Student: The target is a four helix bundle protein from the Microgenomates group.

Target sequence: MNSFDKLKAWQEAHKLVVMIYKVTTSFPKHEMYRLTDQLCRSASSIAAILVEGNSRGSRKEYIHFVFQARASLEELKYHLLLAKDLGYLDESLYNKLMAQVDLVGKLINGLLRYLKSSRNVQYPKSNI

Starting minibinder: MDDDDDAVERAKEPEYAELRRLAGGEFADEVRRFFPASDLSRRRQLRLLRHAVRIARRRARRR

Structure prediction before any mutation:
């Protein structure tokens, strides 16, 4: 297991974080600050939790953090739905963001499958 | 036991009703459909639902 910046799931989650921050920059501040805060927090948590999980010394702990990153992705999906349906995010931009969300979701699930494998993959190496 | 989960699910019903009142039935129904398809815990679902109601209230007051 390498540093977190070589982890594909992290790389795509990081791109998603940047996309969310850029999109929310254009939101009306006085109407949207709470939703902007939740969008940014949910997105940032995905990447941060993957970094923390990757640093753990056991496969069991790493899996636990990857599940938590998936939950943060679901929270992000929820807040994106709110932004679209409340009229703050047009359909075209929503679909573009959801495409990146779906890619991150696939990579997170692939990472979980890899970590849960009974093959000779014991745990992520936290002190490499 | 299922009693704690049942209590959380019951606590959602006033929140869905408020969301329906504030933001419309179609939106409230879409939010209700989201949570069973998600991998979120029932407590986390309730927290997120309460967040949506808070946002909808603030939006309604500013109109």

Tutor: Every structure here, and every gain, loss or tie in binding, is a computational estimate rather than a measurement.

Student: Is binding impaired by A23I+L40N in the binder?

Tutor: Yes, it is predicted to be impaired. Ala23 in the binder's first helix gains bulk, and its loop residue Leu40 turns polar. Neither version has a reliable placement on the target, so contacts cannot explain the loss. The starting sequence remains the working design.

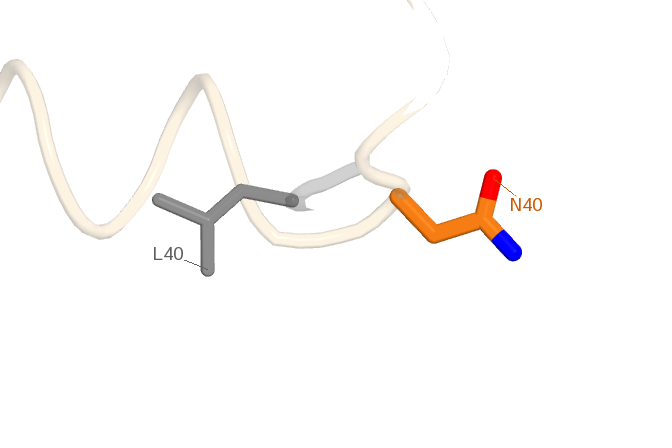
L40N, with the old binder laid onto the new pose and no target residue near enough to draw; close-ups show old side chains in gray, new ones in orange and target residues in blue. In every panel, a dashed line is a polar contact in that particular model; the text goes by what most predictions agree on, which may be fewer bonds.

Student: I'm thinking about F35Y. Is it worth it?

Tutor: Probably not; binding is predicted to fall. The replacement adds a hydroxyl to an aromatic ring in the binder's second helix, but the docking is too uncertain to say what that hydroxyl meets.

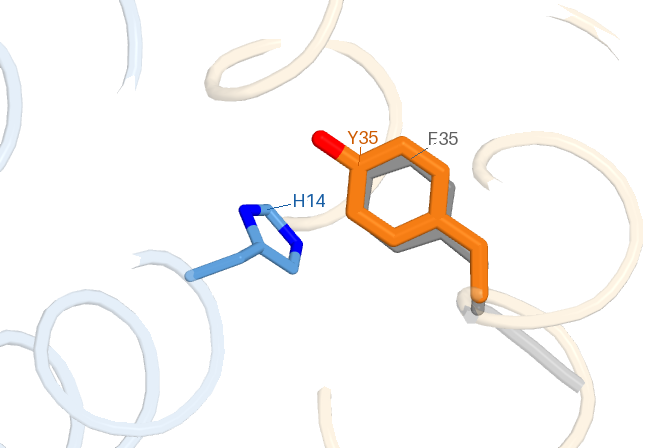
F35Y with target His14, the old binder laid onto the new pose.

Student: If the R44L+I55L variant were made, would it lose grip on the target?

Tutor: Yes, its grip is expected to loosen. The binder's third helix loses a positive charge at 44 and changes side-chain branching at 55. With no settled binding mode, neither can be singled out.

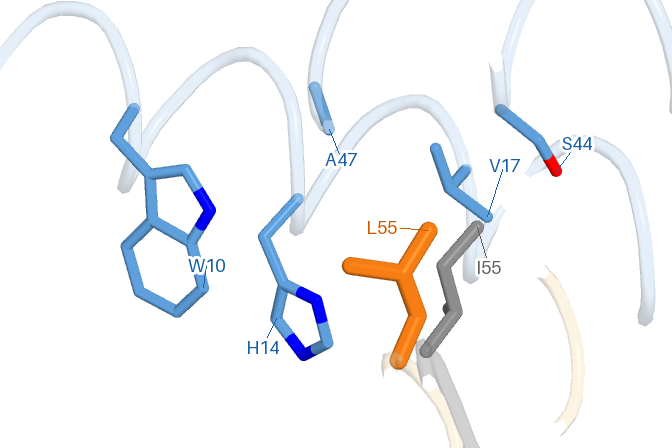
I55L with target Trp10, His14, Val17, Ser44 and Ala47, the old binder laid onto the new pose.

Student: Where does F34H land relative to the working design?

Tutor: Below it, by prediction. A smaller, more polar ring takes the place of Phe34 in the binder's second helix, and neither ring has dependable contacts to compare.

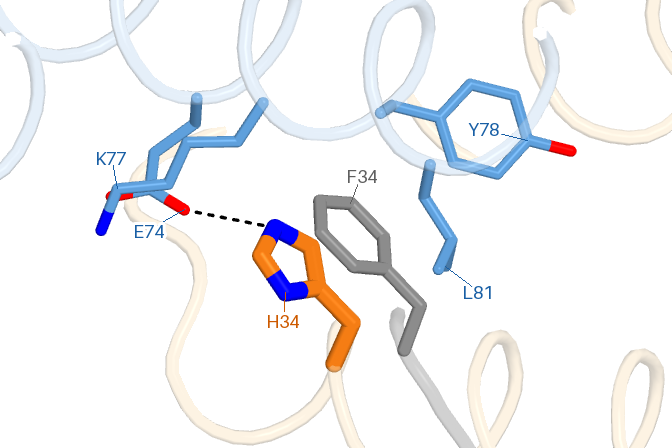
F34H with target Glu74, Lys77, Tyr78 and Leu81.

Student: True or false: R54K+R62D would boost the binder's affinity.

Tutor: False; computed affinity stays about level. The third helix keeps its charge at 54 and reverses it at 62. The placement is still unresolved, and the pair is not carried forward.

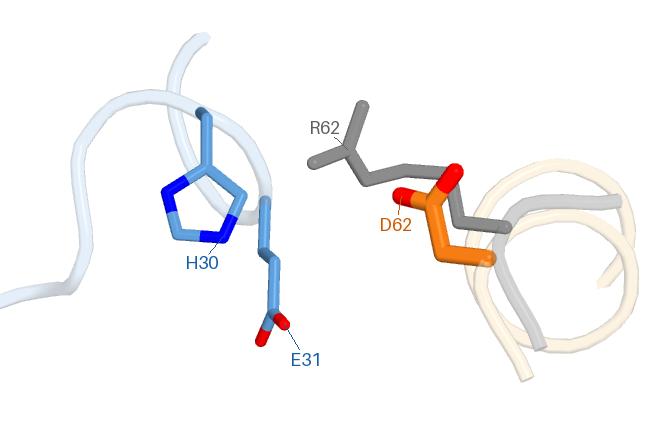
R62D with target His30 and Glu31.

Student: Should F34M+D39E go into an affinity-maturation round?

Tutor: No; it is predicted to undermine binding. Binder Phe34 trades its ring for a flexible chain, while loop residue Asp39 lengthens but stays acidic. No trustworthy contacts show which matters.

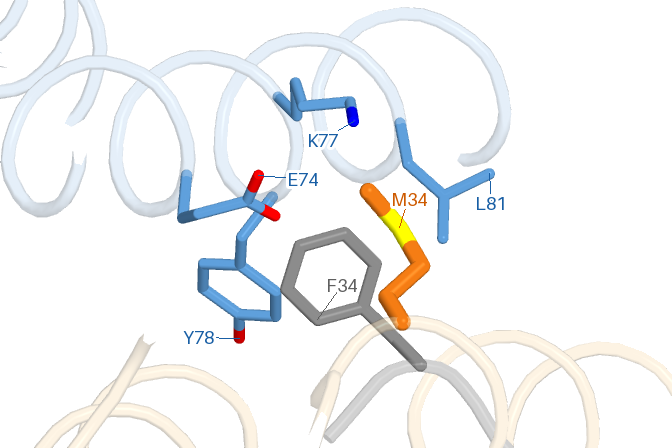
F34M with target Glu74, Lys77, Tyr78 and Leu81.

Student: Is binding impaired by L49E+R59S?

Tutor: Yes, modelled binding suffers. In the binder's third helix, Leu49 becomes acidic and Arg59 becomes short and neutral. Charging a hydrophobic position might disturb the binder's own packing, but that is an inference with no firm complex behind it.

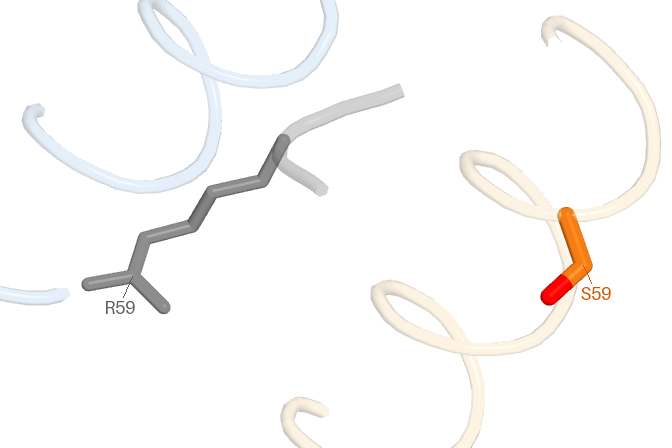
R59S, with the old binder laid onto the new pose and no target residue near enough to draw.

Student: What about A52L? Is that worth making?

Tutor: Probably not; a drop in binding is predicted. Leucine needs more room on the third helix than alanine does, though the uncertain docking leaves open whether crowding is the cause.

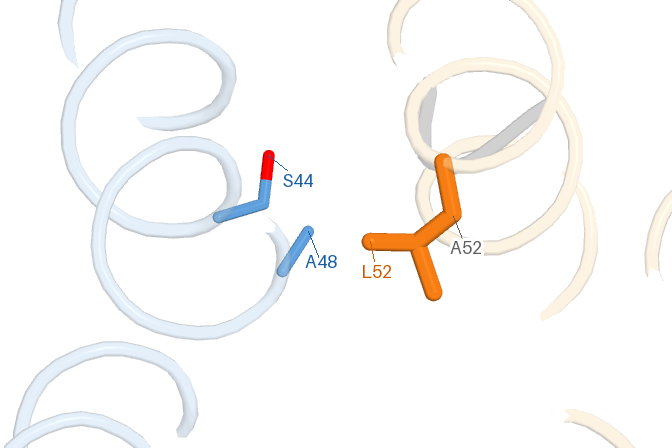
A52L with target Ser44 and Ala48, the old binder laid onto the new pose.

Student: Would the L48V+R59Y variant lose grip?

Tutor: Yes, its predicted grip loosens. Binder Leu48 becomes a shorter residue less suited to a helix, and Arg59 becomes an uncharged aromatic. Neither design sits in a definite place, so the cause is unclear.

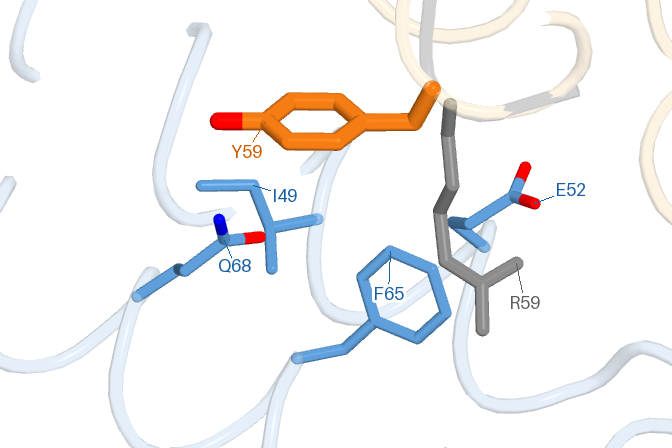
R59Y with target Ile49, Glu52, Phe65 and Gln68, the old binder laid onto the new pose.

Student: Where does L48F land against the working design?

Tutor: Below it in predicted binding. Position 48 stays hydrophobic but becomes larger and more rigid. Shape may matter there, although no reliable contacts confirm it.

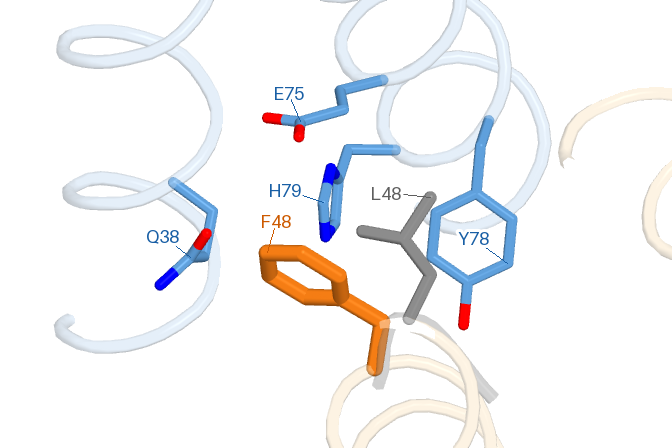
L48F with target Gln38, Glu75, Tyr78 and His79.

Student: True or false: F35I+R58Y would raise affinity.

Tutor: False; computed affinity goes down. The second helix loses a ring, and the third gains one in place of a positive charge. The binder still finds no convincing site, so this step has no structural explanation.

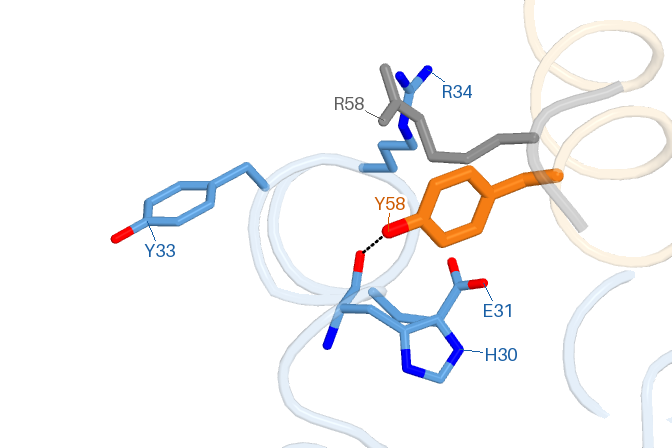
R58Y with target His30, Glu31, Tyr33 and Arg34.

Student: Should A23R go into the maturation round?

Tutor: Yes; it is predicted to boost binding greatly. With Ala23 the binder has no clear placement, and with Arg23 it has one. The arginine reaches from the first helix to form a salt bridge with target Asp85, donates a hydrogen bond to that residue's backbone and rests against target Leu86.

Its length and positive charge plausibly anchor the binder at this acidic spot. The earlier isoleucine could offer neither polar interaction, though it comes paired with another replacement. A23R enters the working design.

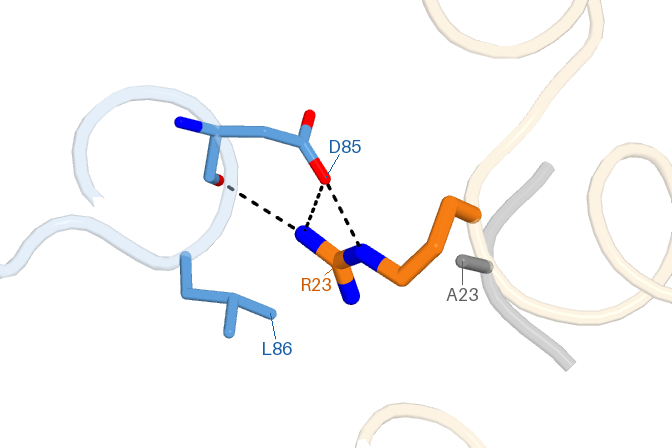
A23R with target Asp85 and Leu86.

Student: Is binding impaired by L48E?

Tutor: Yes, severely, according to the prediction. In the working design, Leu48 lies against target Glu75 and Tyr78, and its backbone hydrogen-bonds to that tyrosine. With glutamate, the binder loses its defined placement. A likely reason is that an acid spoils the nonpolar packing and repels Glu75. Leucine stays.

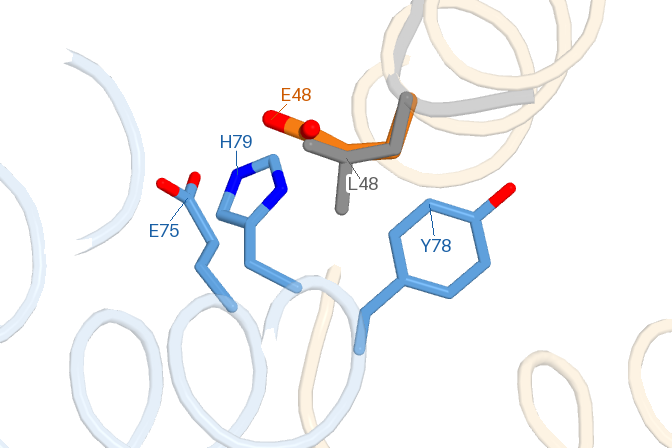
L48E with target Glu75, Tyr78 and His79, the variant laid onto the earlier design's pose.

Student: I'm considering R62A. Worth it?

Tutor: Probably not; binding is expected to fall. Arg62, near the end of the binder's third helix, forms a salt bridge with target Glu31, whereas alanine makes no lasting contact. Losing that pair may be the cost. The earlier tie for R54K+R62D comes in a binder with no settled pose, which may have no such bridge to lose.

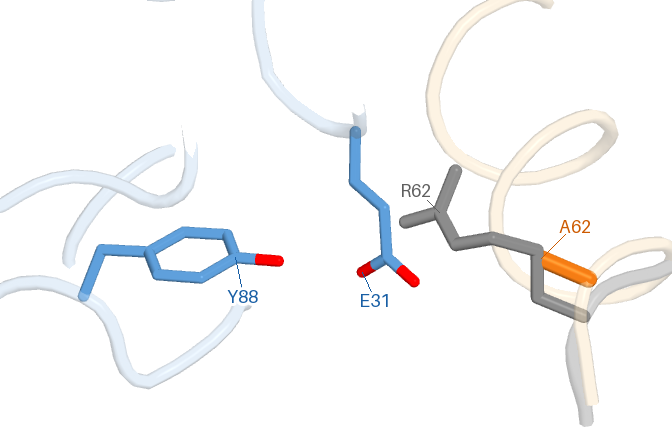
R62A with target Glu31 and Tyr88.

Student: If H51F were made, would the binder lose grip?

Tutor: No, its grip is predicted to tighten a great deal. His51, on the binder's third helix, touches only target Gln38. Phenylalanine keeps that contact and adds target Arg34, Leu35, His79 and Leu82. The larger, nonpolar ring appears to fill a space between two target helices that histidine leaves partly empty. H51F joins A23R in the working design.

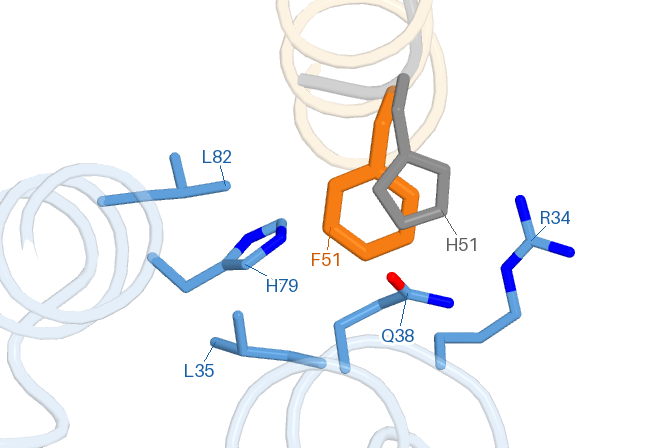
H51F with target Arg34, Leu35, Gln38, His79 and Leu82.

Student: Where does R44G land relative to that design?

Tutor: Far below it, as modelled. Binder Arg44 forms a salt bridge with target Glu75, and with glycine the complex is no longer well defined. Glycine removes the charge pair and may also loosen the third helix, so the working design keeps arginine.

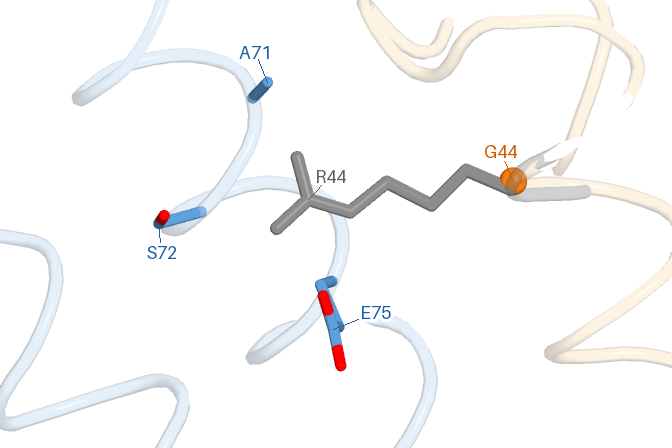
R44G with target Ala71, Ser72 and Glu75, the variant laid onto the earlier design's pose.

Student: True or false: E30K+R58D would boost affinity.

Tutor: True, predicted affinity goes up. Binder Arg58 hydrogen-bonds to the backbone of target His30, but it also sits near the positive charge of target Arg34. Asp58 gives up the hydrogen bond and instead nestles against Arg34 in a salt bridge.

On the binder's second helix, Glu30 touches target Leu81, while Lys30 loses that contact and lies near another positive residue, target Lys84. Turning repulsion into attraction at 58 looks the more helpful change, but no variant separates the two. Both are carried forward.

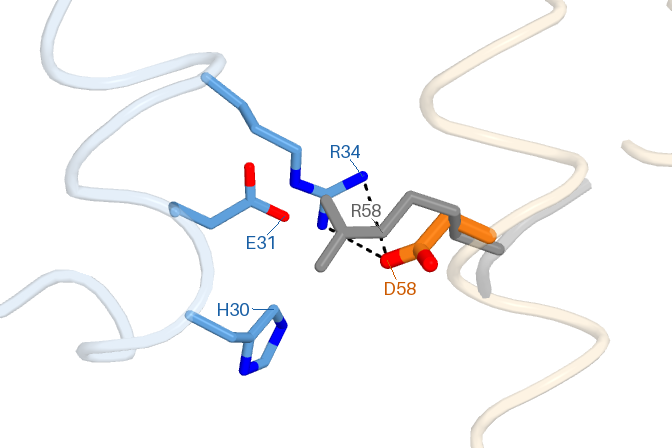
R58D with target His30, Glu31 and Arg34.

Student: Does F34R belong in the maturation round?

Tutor: No; it is predicted to undermine binding badly. Binder Phe34 presses against target Lys77 and Tyr78, while arginine only grazes target Lys77, Leu81 and Tyr94. Elsewhere, binder Lys30 gains contact with target Leu81, and binder Asp39 with target Arg70 and Ala71, without making up the loss.

This spot seems to favor a nonpolar ring, which also fits the poorer variants carrying histidine or methionine. Phe34 stays.

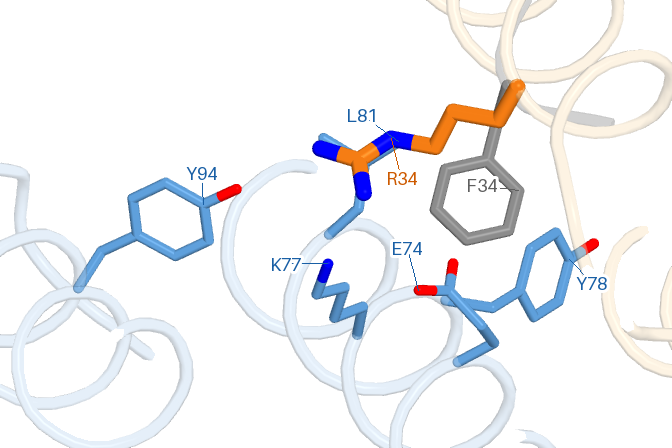
F34R with target Glu74, Lys77, Tyr78, Leu81 and Tyr94.

Student: Is binding impaired by D58T+R59G?

Tutor: Yes, a large loss is predicted. Binder Thr58 offers target Arg34 a hydrogen bond in place of aspartate's salt bridge and packing. Binder Arg59 lies along target Leu86 and hydrogen-bonds to its backbone and to target Tyr88, whereas glycine merely brushes Arg34.

The effects spread. Binder Arg23 loses its bridge to target Asp85, and binder Phe27 its contact with target Leu81, while binder Lys30 pairs with Asp85 and binder Ile55 meets Leu86. This suggests a shifted interface, with neither replacement isolated as the cause. Neither is kept.

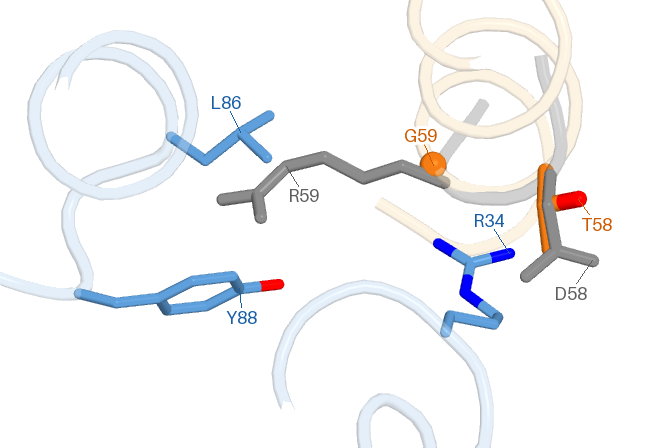
D58T+R59G with target Arg34, Leu86 and Tyr88.

Student: Which design comes out best overall?

Tutor: The one carrying A23R+E30K+H51F+R58D. It is predicted to bind far better than the start, and its modelled interface is well defined.

Final sequence: MDDDDDAVERAKEPEYAELRRLRGGEFADKVRRFFPASDLSRRRQLRLLRFAVRIARDRARRR

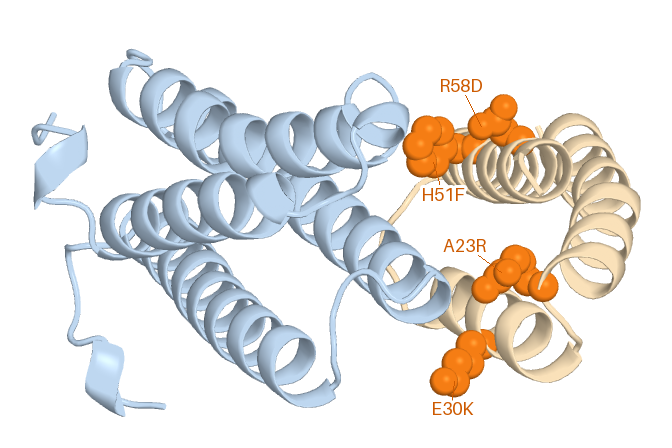
The whole final complex, with the target pale blue, the binder pale orange and the side chains that differ from the start as orange spheres.

Student: So what does this target want from a binder?

Tutor: The predictions favor a hydrophobic center around target Tyr78, Leu81 and Leu82. The binder covers it with Phe27, Val31, Phe34 and Phe35 from its second helix and Leu48 and Ala52 from its third, while Phe51 extends the packing toward target Leu35 and His79. The clearest preferences are phenylalanine at 34 and 51 and leucine at 48.

Around that center, they favor complementary charges: binder Arg23 with target Asp85, binder Arg44 and Arg47 with target Glu75, binder Asp39 with target Arg70, and binder Asp58 with target Arg34. Binder Arg59 supplies a long hydrogen-bond donor for target Leu86 and Tyr88. Arginine is also preferred to alanine at 62, although in the final model it rests on target His30, near Arg34, and no longer bridges to Glu31.

The predictions argue against putting a charge at 34 or 48, stripping Arg44 to glycine, or giving up Asp58 and Arg59 together.